# A helical minibinder against an Enterococcaceae glutaredoxin

The binder covered a mostly helical surface of a glutaredoxin family protein from Enterococcaceae. That surface ran from a glycine-rich stretch with exposed backbone, across a patch of phenylalanine, methionine and proline, to a polar, charged rim.

Target sequence: MSKDSKVIVFSKAGCGQCFGAKMFLKQHNIPFEEIDIEASDENRKNFDQYGFDSLPVIVSPVIEPFSGFRPSNLQEIKEGMIS

Starting binder, 94 residues: GDEDEKEEIKRFIESLKDTEKAWEEDVDEMFKRYGVSKEDAEELKEFIKEVFGEKIPEVEEKVEKGELTKEEVEEIFSKVFPPIWDKIEKIIKS

Folding the sequences together gives this model.
């Protein structure tokens, strides 16, 4: 049972994969919040708790958190969020 | 300055290049999950090869020559990805 209707994208400046993931979400009108891991120590700690070593990290109510600009995972989020 | 922006653009592009293998694996996963036809899978892989094998090197060359701003690079890639997404959606809905 999803609690949030929002996707969270952890990103930083210069991250092409982060850009790609955000464009997918924007193109499909999926609301999301962006957390820049370089903007504060708190944002970095938030990112670190997920245990991934690369960006983007994408958190959603649809599937488990994952890392990377990955079409199959993003498509699953779209299917679950747009229903 | 401009040299900092150029380096940021290079890192941006390197990040995109790193995802190519993951996308090829994603196409294989879509075969398993959605029963994608051989023809559709080959067309999708061709779009992926075009992006990573032709468009990205083309953009890299212009960035090295100082011919593109960060905004221009982002605009280019914002137009490159939608055809791929459209194809994936049609495949999944078939």

The binder's first helix lay along target G16, Q17 and F69 through S72, while its third helix reached from target F19 to K78. All structures and changes in binding described here were predicted by computation, and none was observed in an experiment. Each design was made from the best one so far, the incumbent, and mutation positions always refer to the binder.

## 1. Positions 26 and 74

D to E at position 26, together with E to D at position 74, was expected to reduce affinity. The longer E26 kept a hydrogen bond to the backbone of target S72 but lost the bond to its side chain and the salt bridge with target R70. The shorter D74 largely withdrew from target F19. Both mutations preserved charge, suggesting that reach mattered, though either could have been responsible.

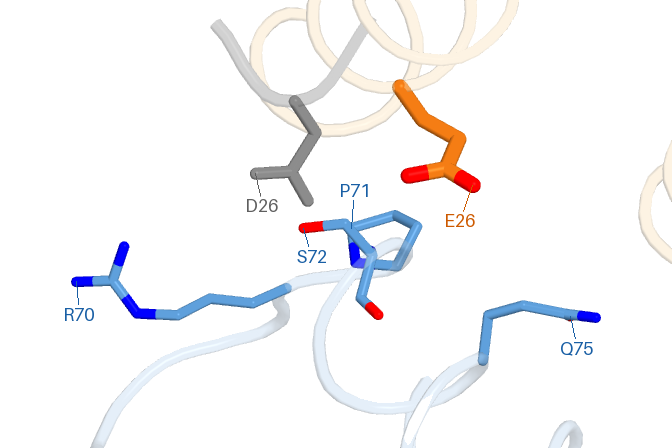
D to E at position 26, with the old side chain gray, the new one orange, and target R70, P71, S72 and Q75 blue. In every panel, a dashed line is a polar contact in that particular model; the description keeps to bonds found in a majority of the models.

## 2. Positions 77 and 78

Combining F to Y at position 77 with S to T at position 78 was expected to reduce affinity. Both original residues grazed target F19, and S78 also grazed target M23. The variant could not be placed reliably on the target, so there were no new contacts to explain the loss.

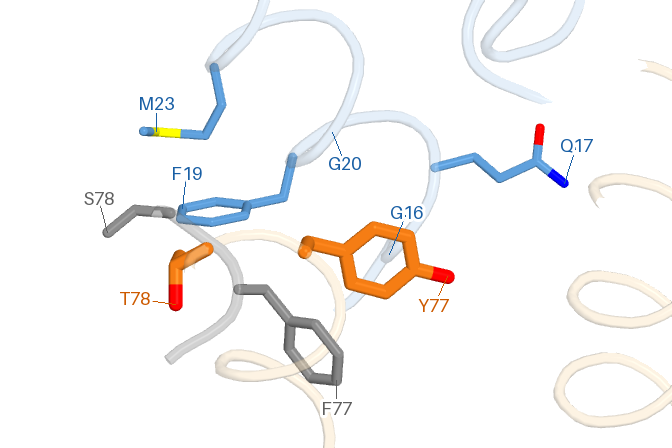
F to Y at position 77 and S to T at position 78, near target F19, G20 and M23.

## 3. Position 15

S to V at position 15 was expected to reduce affinity sharply. The serine had rested against target G16 and hydrogen-bonded to the backbone of target G16 and Q17; with valine, no dependable binding arrangement emerged. A branched side chain without a hydroxyl probably suited this close, polar approach poorly.

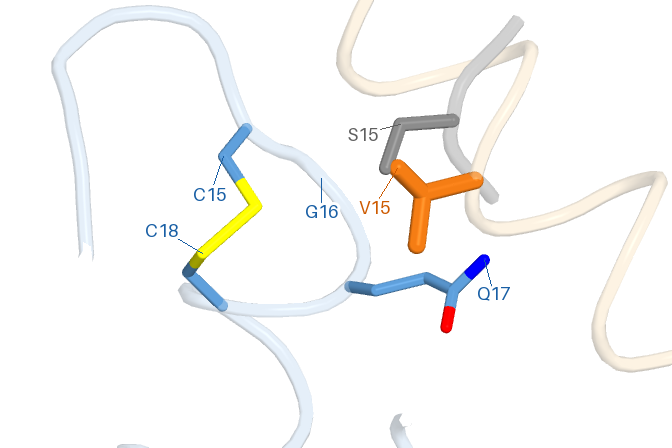
S to V at position 15, laid onto the earlier design's pose beside target C15 through C18.

## 4. Position 89

E to D at position 89 was expected to enhance affinity, and this design became the incumbent. Aspartate retained the salt bridge with target K78 and added a hydrogen bond to target Q75. The shorter side chain may have held its carboxylate where it could serve both partners, with less flexibility to give up.

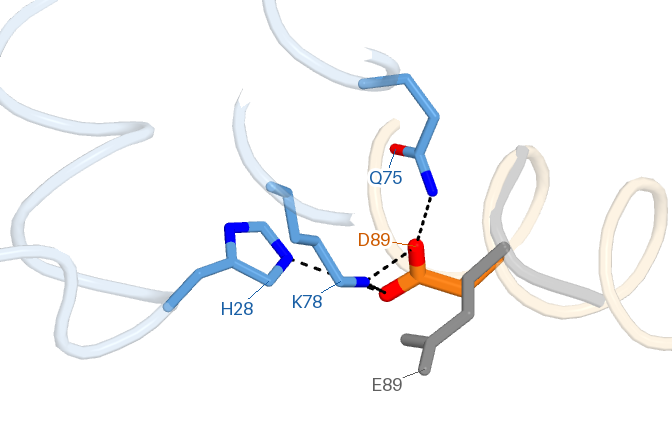
E to D at position 89, with target H28, Q75 and K78.

## 5. Positions 23 and 30

W to F at position 23 and M to L at position 30 were together expected to enhance affinity, and both were carried forward. F23 stayed against target F69 and P71, although the tryptophan's hydrogen bond to the F69 backbone was gone. L30 met target S72, whereas methionine had made no lasting contact.

Elsewhere, binder E29 reached target S72 and binder T19 gained hydrogen bonds to the backbone of target G16 and Q17, while binder F12 and S15 lost theirs to target G14 and Q17, respectively. The helix may have settled more favorably, but neither mutation could be credited alone.

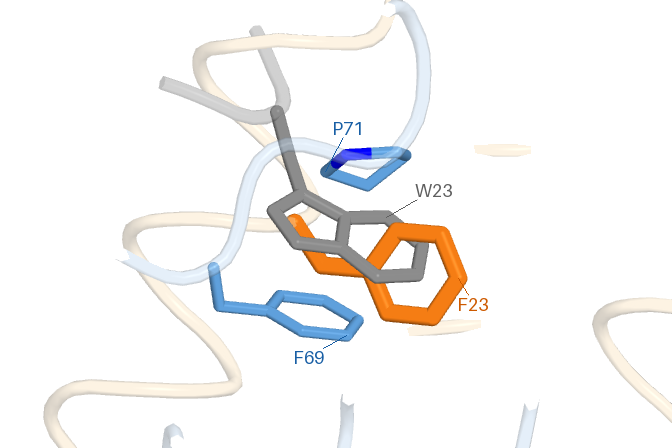
W to F at position 23, beside target F69 and P71.

## 6. Positions 3 and 22

The pairing of E to K at position 3 with A to L at position 22 was expected to reduce affinity. Position 3 remained off the interface. Alanine had skimmed target F69 and P71, while leucine leaned on target Q17. Binder W85 gained packing, but hydrogen bonds from binder T19 to target G16 and binder Y34 to target E79 disappeared. The added bulk may have shifted the binder.

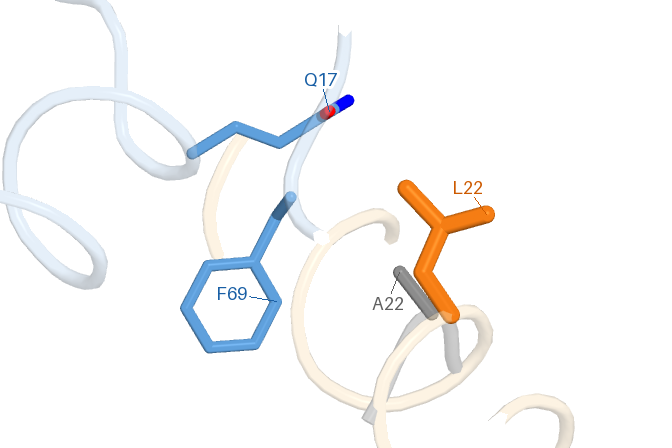
A to L at position 22, with target Q17 and F69.

## 7. Positions 29 and 81

E to N at position 29 plus F to A at position 81 was expected to reduce affinity. The F81 ring had covered target F19, G20 and M23, which alanine no longer reached, and N29 loosened from target S72. Binder P82 and D86 also lost hydrogen bonds to target Q27. Uncovering the hydrophobic patch was a plausible cause, though it was not tested separately.

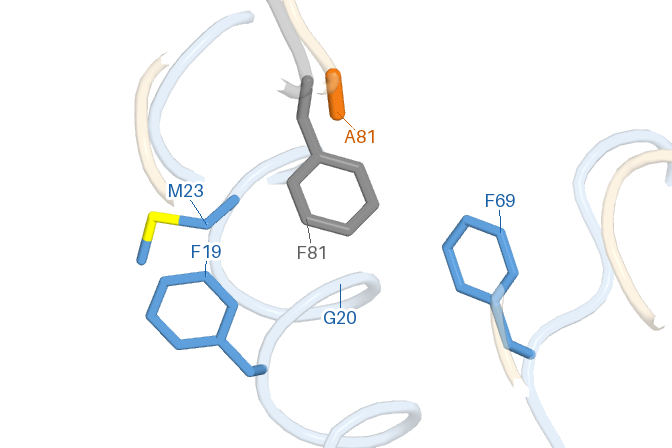
F to A at position 81, facing target F19, G20 and M23.

## 8. Positions 70 and 78

With K to R at position 70 and S to A at position 78, predicted affinity was essentially unchanged, and the incumbent stayed. Arginine lost only a marginal contact with target A13. Alanine brushed target F19 and M23 as serine had, suggesting that this hydroxyl contributed little.

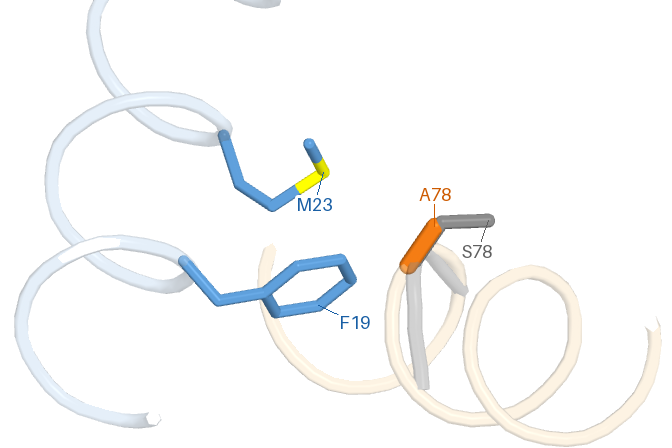
S to A at position 78, near target F19 and M23.

## 9. Positions 29 and 82

E to S at position 29 and P to N at position 82 were expected to leave affinity about the same and were not kept. S29 only grazed target S72, while N82 preserved both the packing and the backbone hydrogen bond with target Q27. This tolerance at position 29 pointed toward F81 as the costlier loss in design 7.

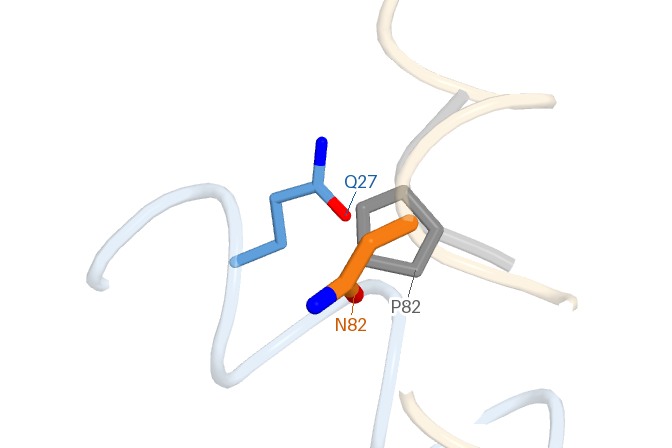
P to N at position 82, beside target Q27.

## 10. Positions 15 and 86

S to F at position 15, combined with D to Q at position 86, was expected to reduce affinity greatly. F15 touched target G14 but lacked serine's hydrogen bond to target G16, and binder F12 and L16 lost packing along the same stretch. Position 86 also lost its hydrogen bond to target Q27. Although the effects were mixed, the result fit the inference from valine that position 15 needed something small and polar.

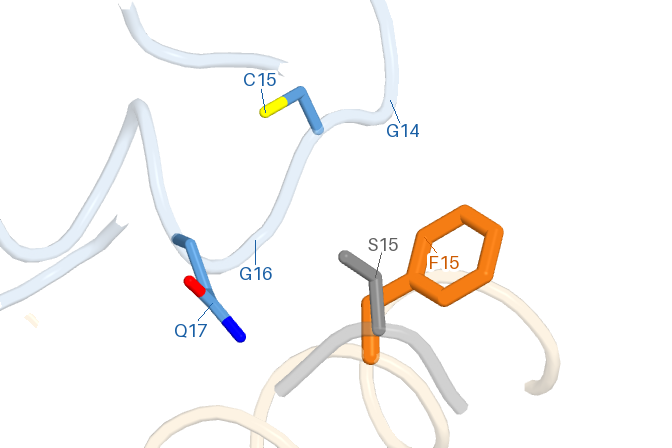
S to F at position 15, with target G14 through Q17.

## 11. Positions 33 and 34

R to K at position 33 with Y to Q at position 34 left expected affinity about level, so the incumbent remained. In this binder loop, lysine gave up arginine's hydrogen bonds to target S72 and N73 and its salt bridge with target E76. Glutamine kept the hydrogen bond to target E79 but lost tyrosine's packing against target Q75 and E79. The contacts did not explain why so little changed.

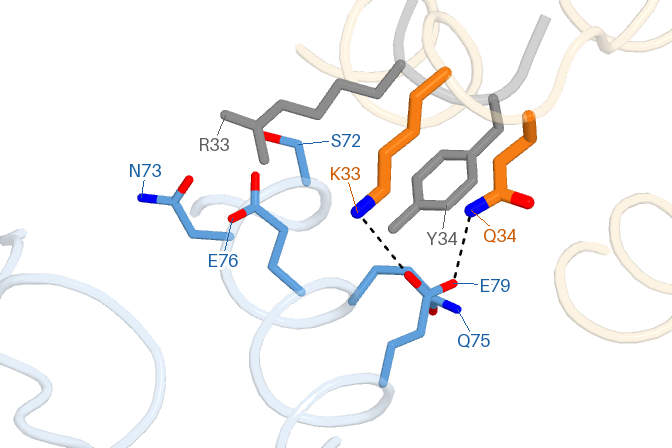
R to K at position 33 and Y to Q at position 34, with target S72, N73, Q75, E76 and E79.

## 12. Position 4

D to R at position 4 was expected to have little effect on affinity and was not retained. Neither side chain engaged the target steadily, which probably made the charge reversal tolerable.

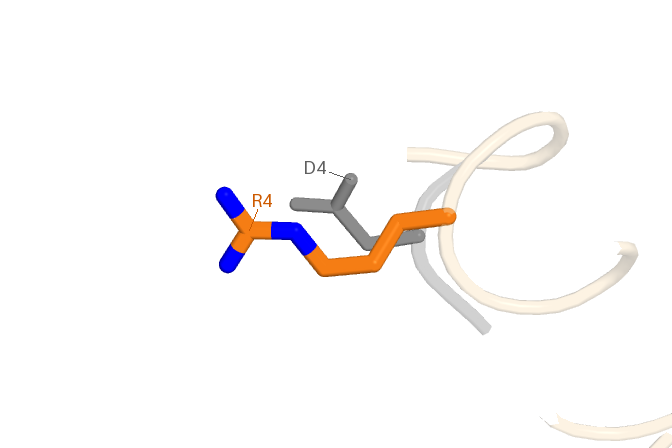
D to R at position 4, with no target residue close enough to draw.

## 13. Position 18

After D to Q at position 18, predicted affinity stayed much the same, as did the choice of incumbent. Both residues merely skimmed target Q17, so removing the charge and lengthening the side chain created no new interaction.

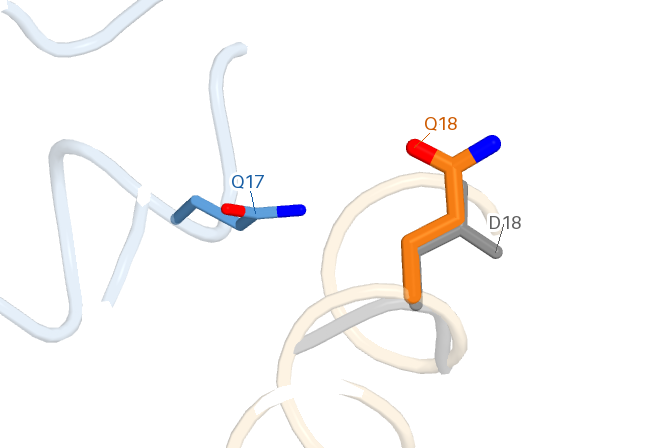
D to Q at position 18, near target Q17.

## 14. Positions 30 and 34

L to I at position 30 and Y to L at position 34 were jointly expected to reduce affinity. Isoleucine kept contact with target S72 and added target P71, and binder W85 reached target F69. L34 still met target Q75 but lost both packing and hydrogen bonding with target E79. That loss may have outweighed the gains, although isoleucine's lower preference for helices could also have contributed.

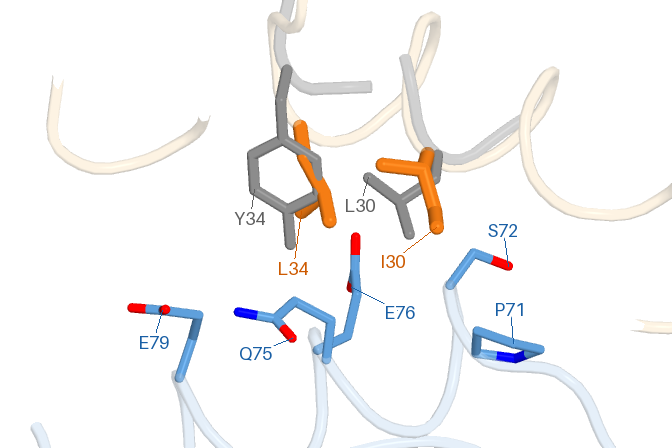
L to I at position 30 and Y to L at position 34, with target P71, S72, Q75 and E79.

## 15. Positions 20 and 94

E to A at position 20 with S to Q at position 94 was expected to enhance affinity, making this design the incumbent. Neither position held a steady target contact before or after, and binder D26 lost some packing against target S72, so the contacts offered no explanation. Alanine might have steadied the first helix, but its effect was not isolated.

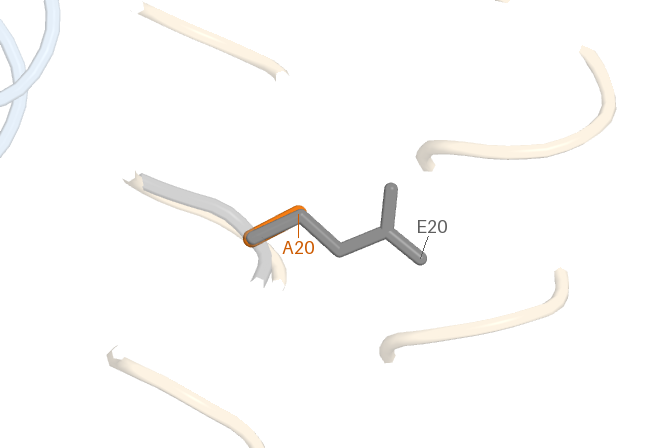
E to A at position 20, with no target residue within drawing distance.

## 16. Position 34

On its own, Y to Q at position 34 was expected to reduce affinity. The hydrogen bond to target E79 survived, but the ring's packing against target Q75 and E79 did not, while binder R33 gained contacts with target S72 and N73. The ring apparently helped here. Its value seemed to depend on context, since design 11 had tolerated the same mutation alongside K33 in an earlier incumbent.

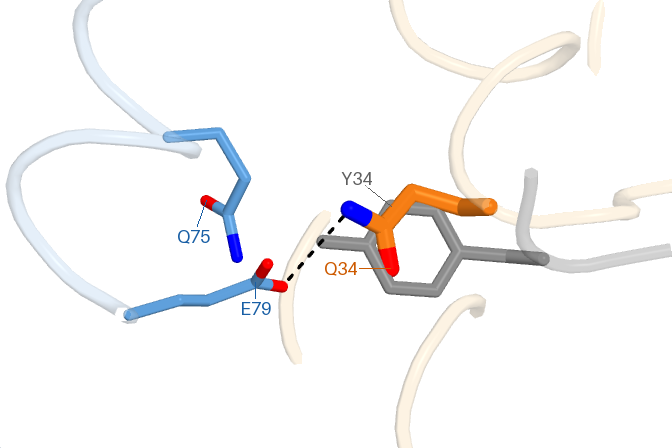
Y to Q at position 34, beside target Q75 and E79.

## 17. Positions 34 and 82

Y to Q at position 34, now joined by P to A at position 82, was expected to reduce affinity. Q34 again kept only its hydrogen bond to target E79. A82 retained the backbone hydrogen bond to target Q27 but lost proline's packing there. New contacts from binder D26 and R33 apparently did not compensate. Since Q34 alone had been unfavorable, alanine's contribution remained unclear.

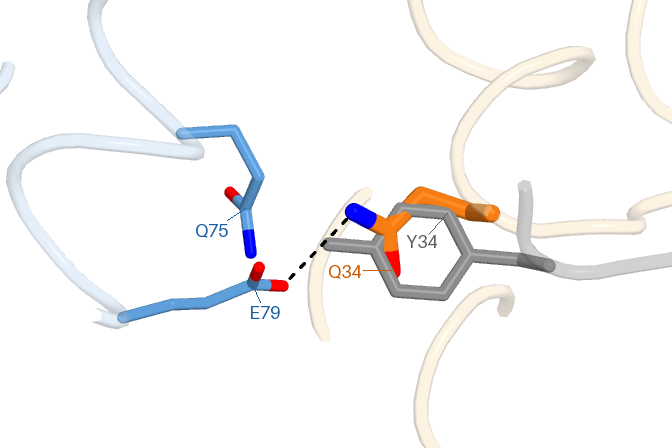
Y to Q at position 34, shown with target Q75 and E79.

## 18. Position 74

E to M at position 74 was expected to leave affinity roughly unchanged and was not adopted. Methionine lay against target F19 as glutamate had. With the shorter aspartate's retreat in design 1, this suggested that the contact depended more on length than on charge.

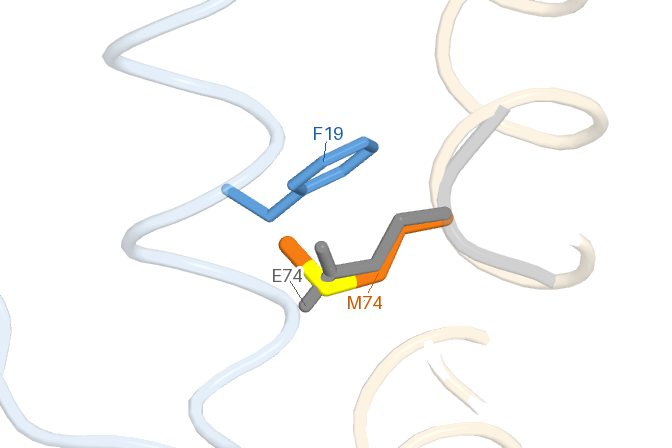
E to M at position 74, beside target F19.

## The best design and what the target favored

Design 15 was the best overall, with predicted affinity far above that of the starting binder. It carried E to A at position 20, W to F at position 23, M to L at position 30, E to D at position 89 and S to Q at position 94.

Final binder sequence: GDEDEKEEIKRFIESLKDTAKAFEEDVDELFKRYGVSKEDAEELKEFIKEVFGEKIPEVEEKVEKGELTKEEVEEIFSKVFPPIWDKIDKIIKQ

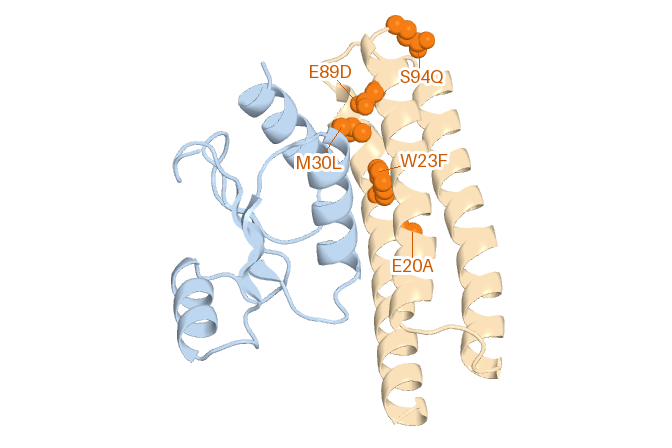
The final complex, with the target pale blue, the binder pale orange and side chains that differ from the start as orange spheres.

The predictions favored small hydroxyl-bearing residues, binder S15 and T19, against the backbone of target G16 and Q17. They favored aromatic cover for the hydrophobic middle, with binder F81 over target F19, G20 and M23, and binder F23 against target F69 and P71. Binder F12 and W85 extended that cover, although they, like T19, were never mutated.

At the polar rim, the predictions favored short acids: binder D26 at target S72, and binder D89, which finished between target H28 and K78. Binder L30 supplied nonpolar packing nearby, and binder Y34 offered target E79 both a ring and a hydrogen bond. The changes to avoid were larger hydrophobic residues at position 15 above all, then removal of the ring at 81 or, with R33 present, at 34, and lengthening of the acid at 89 and probably at 26.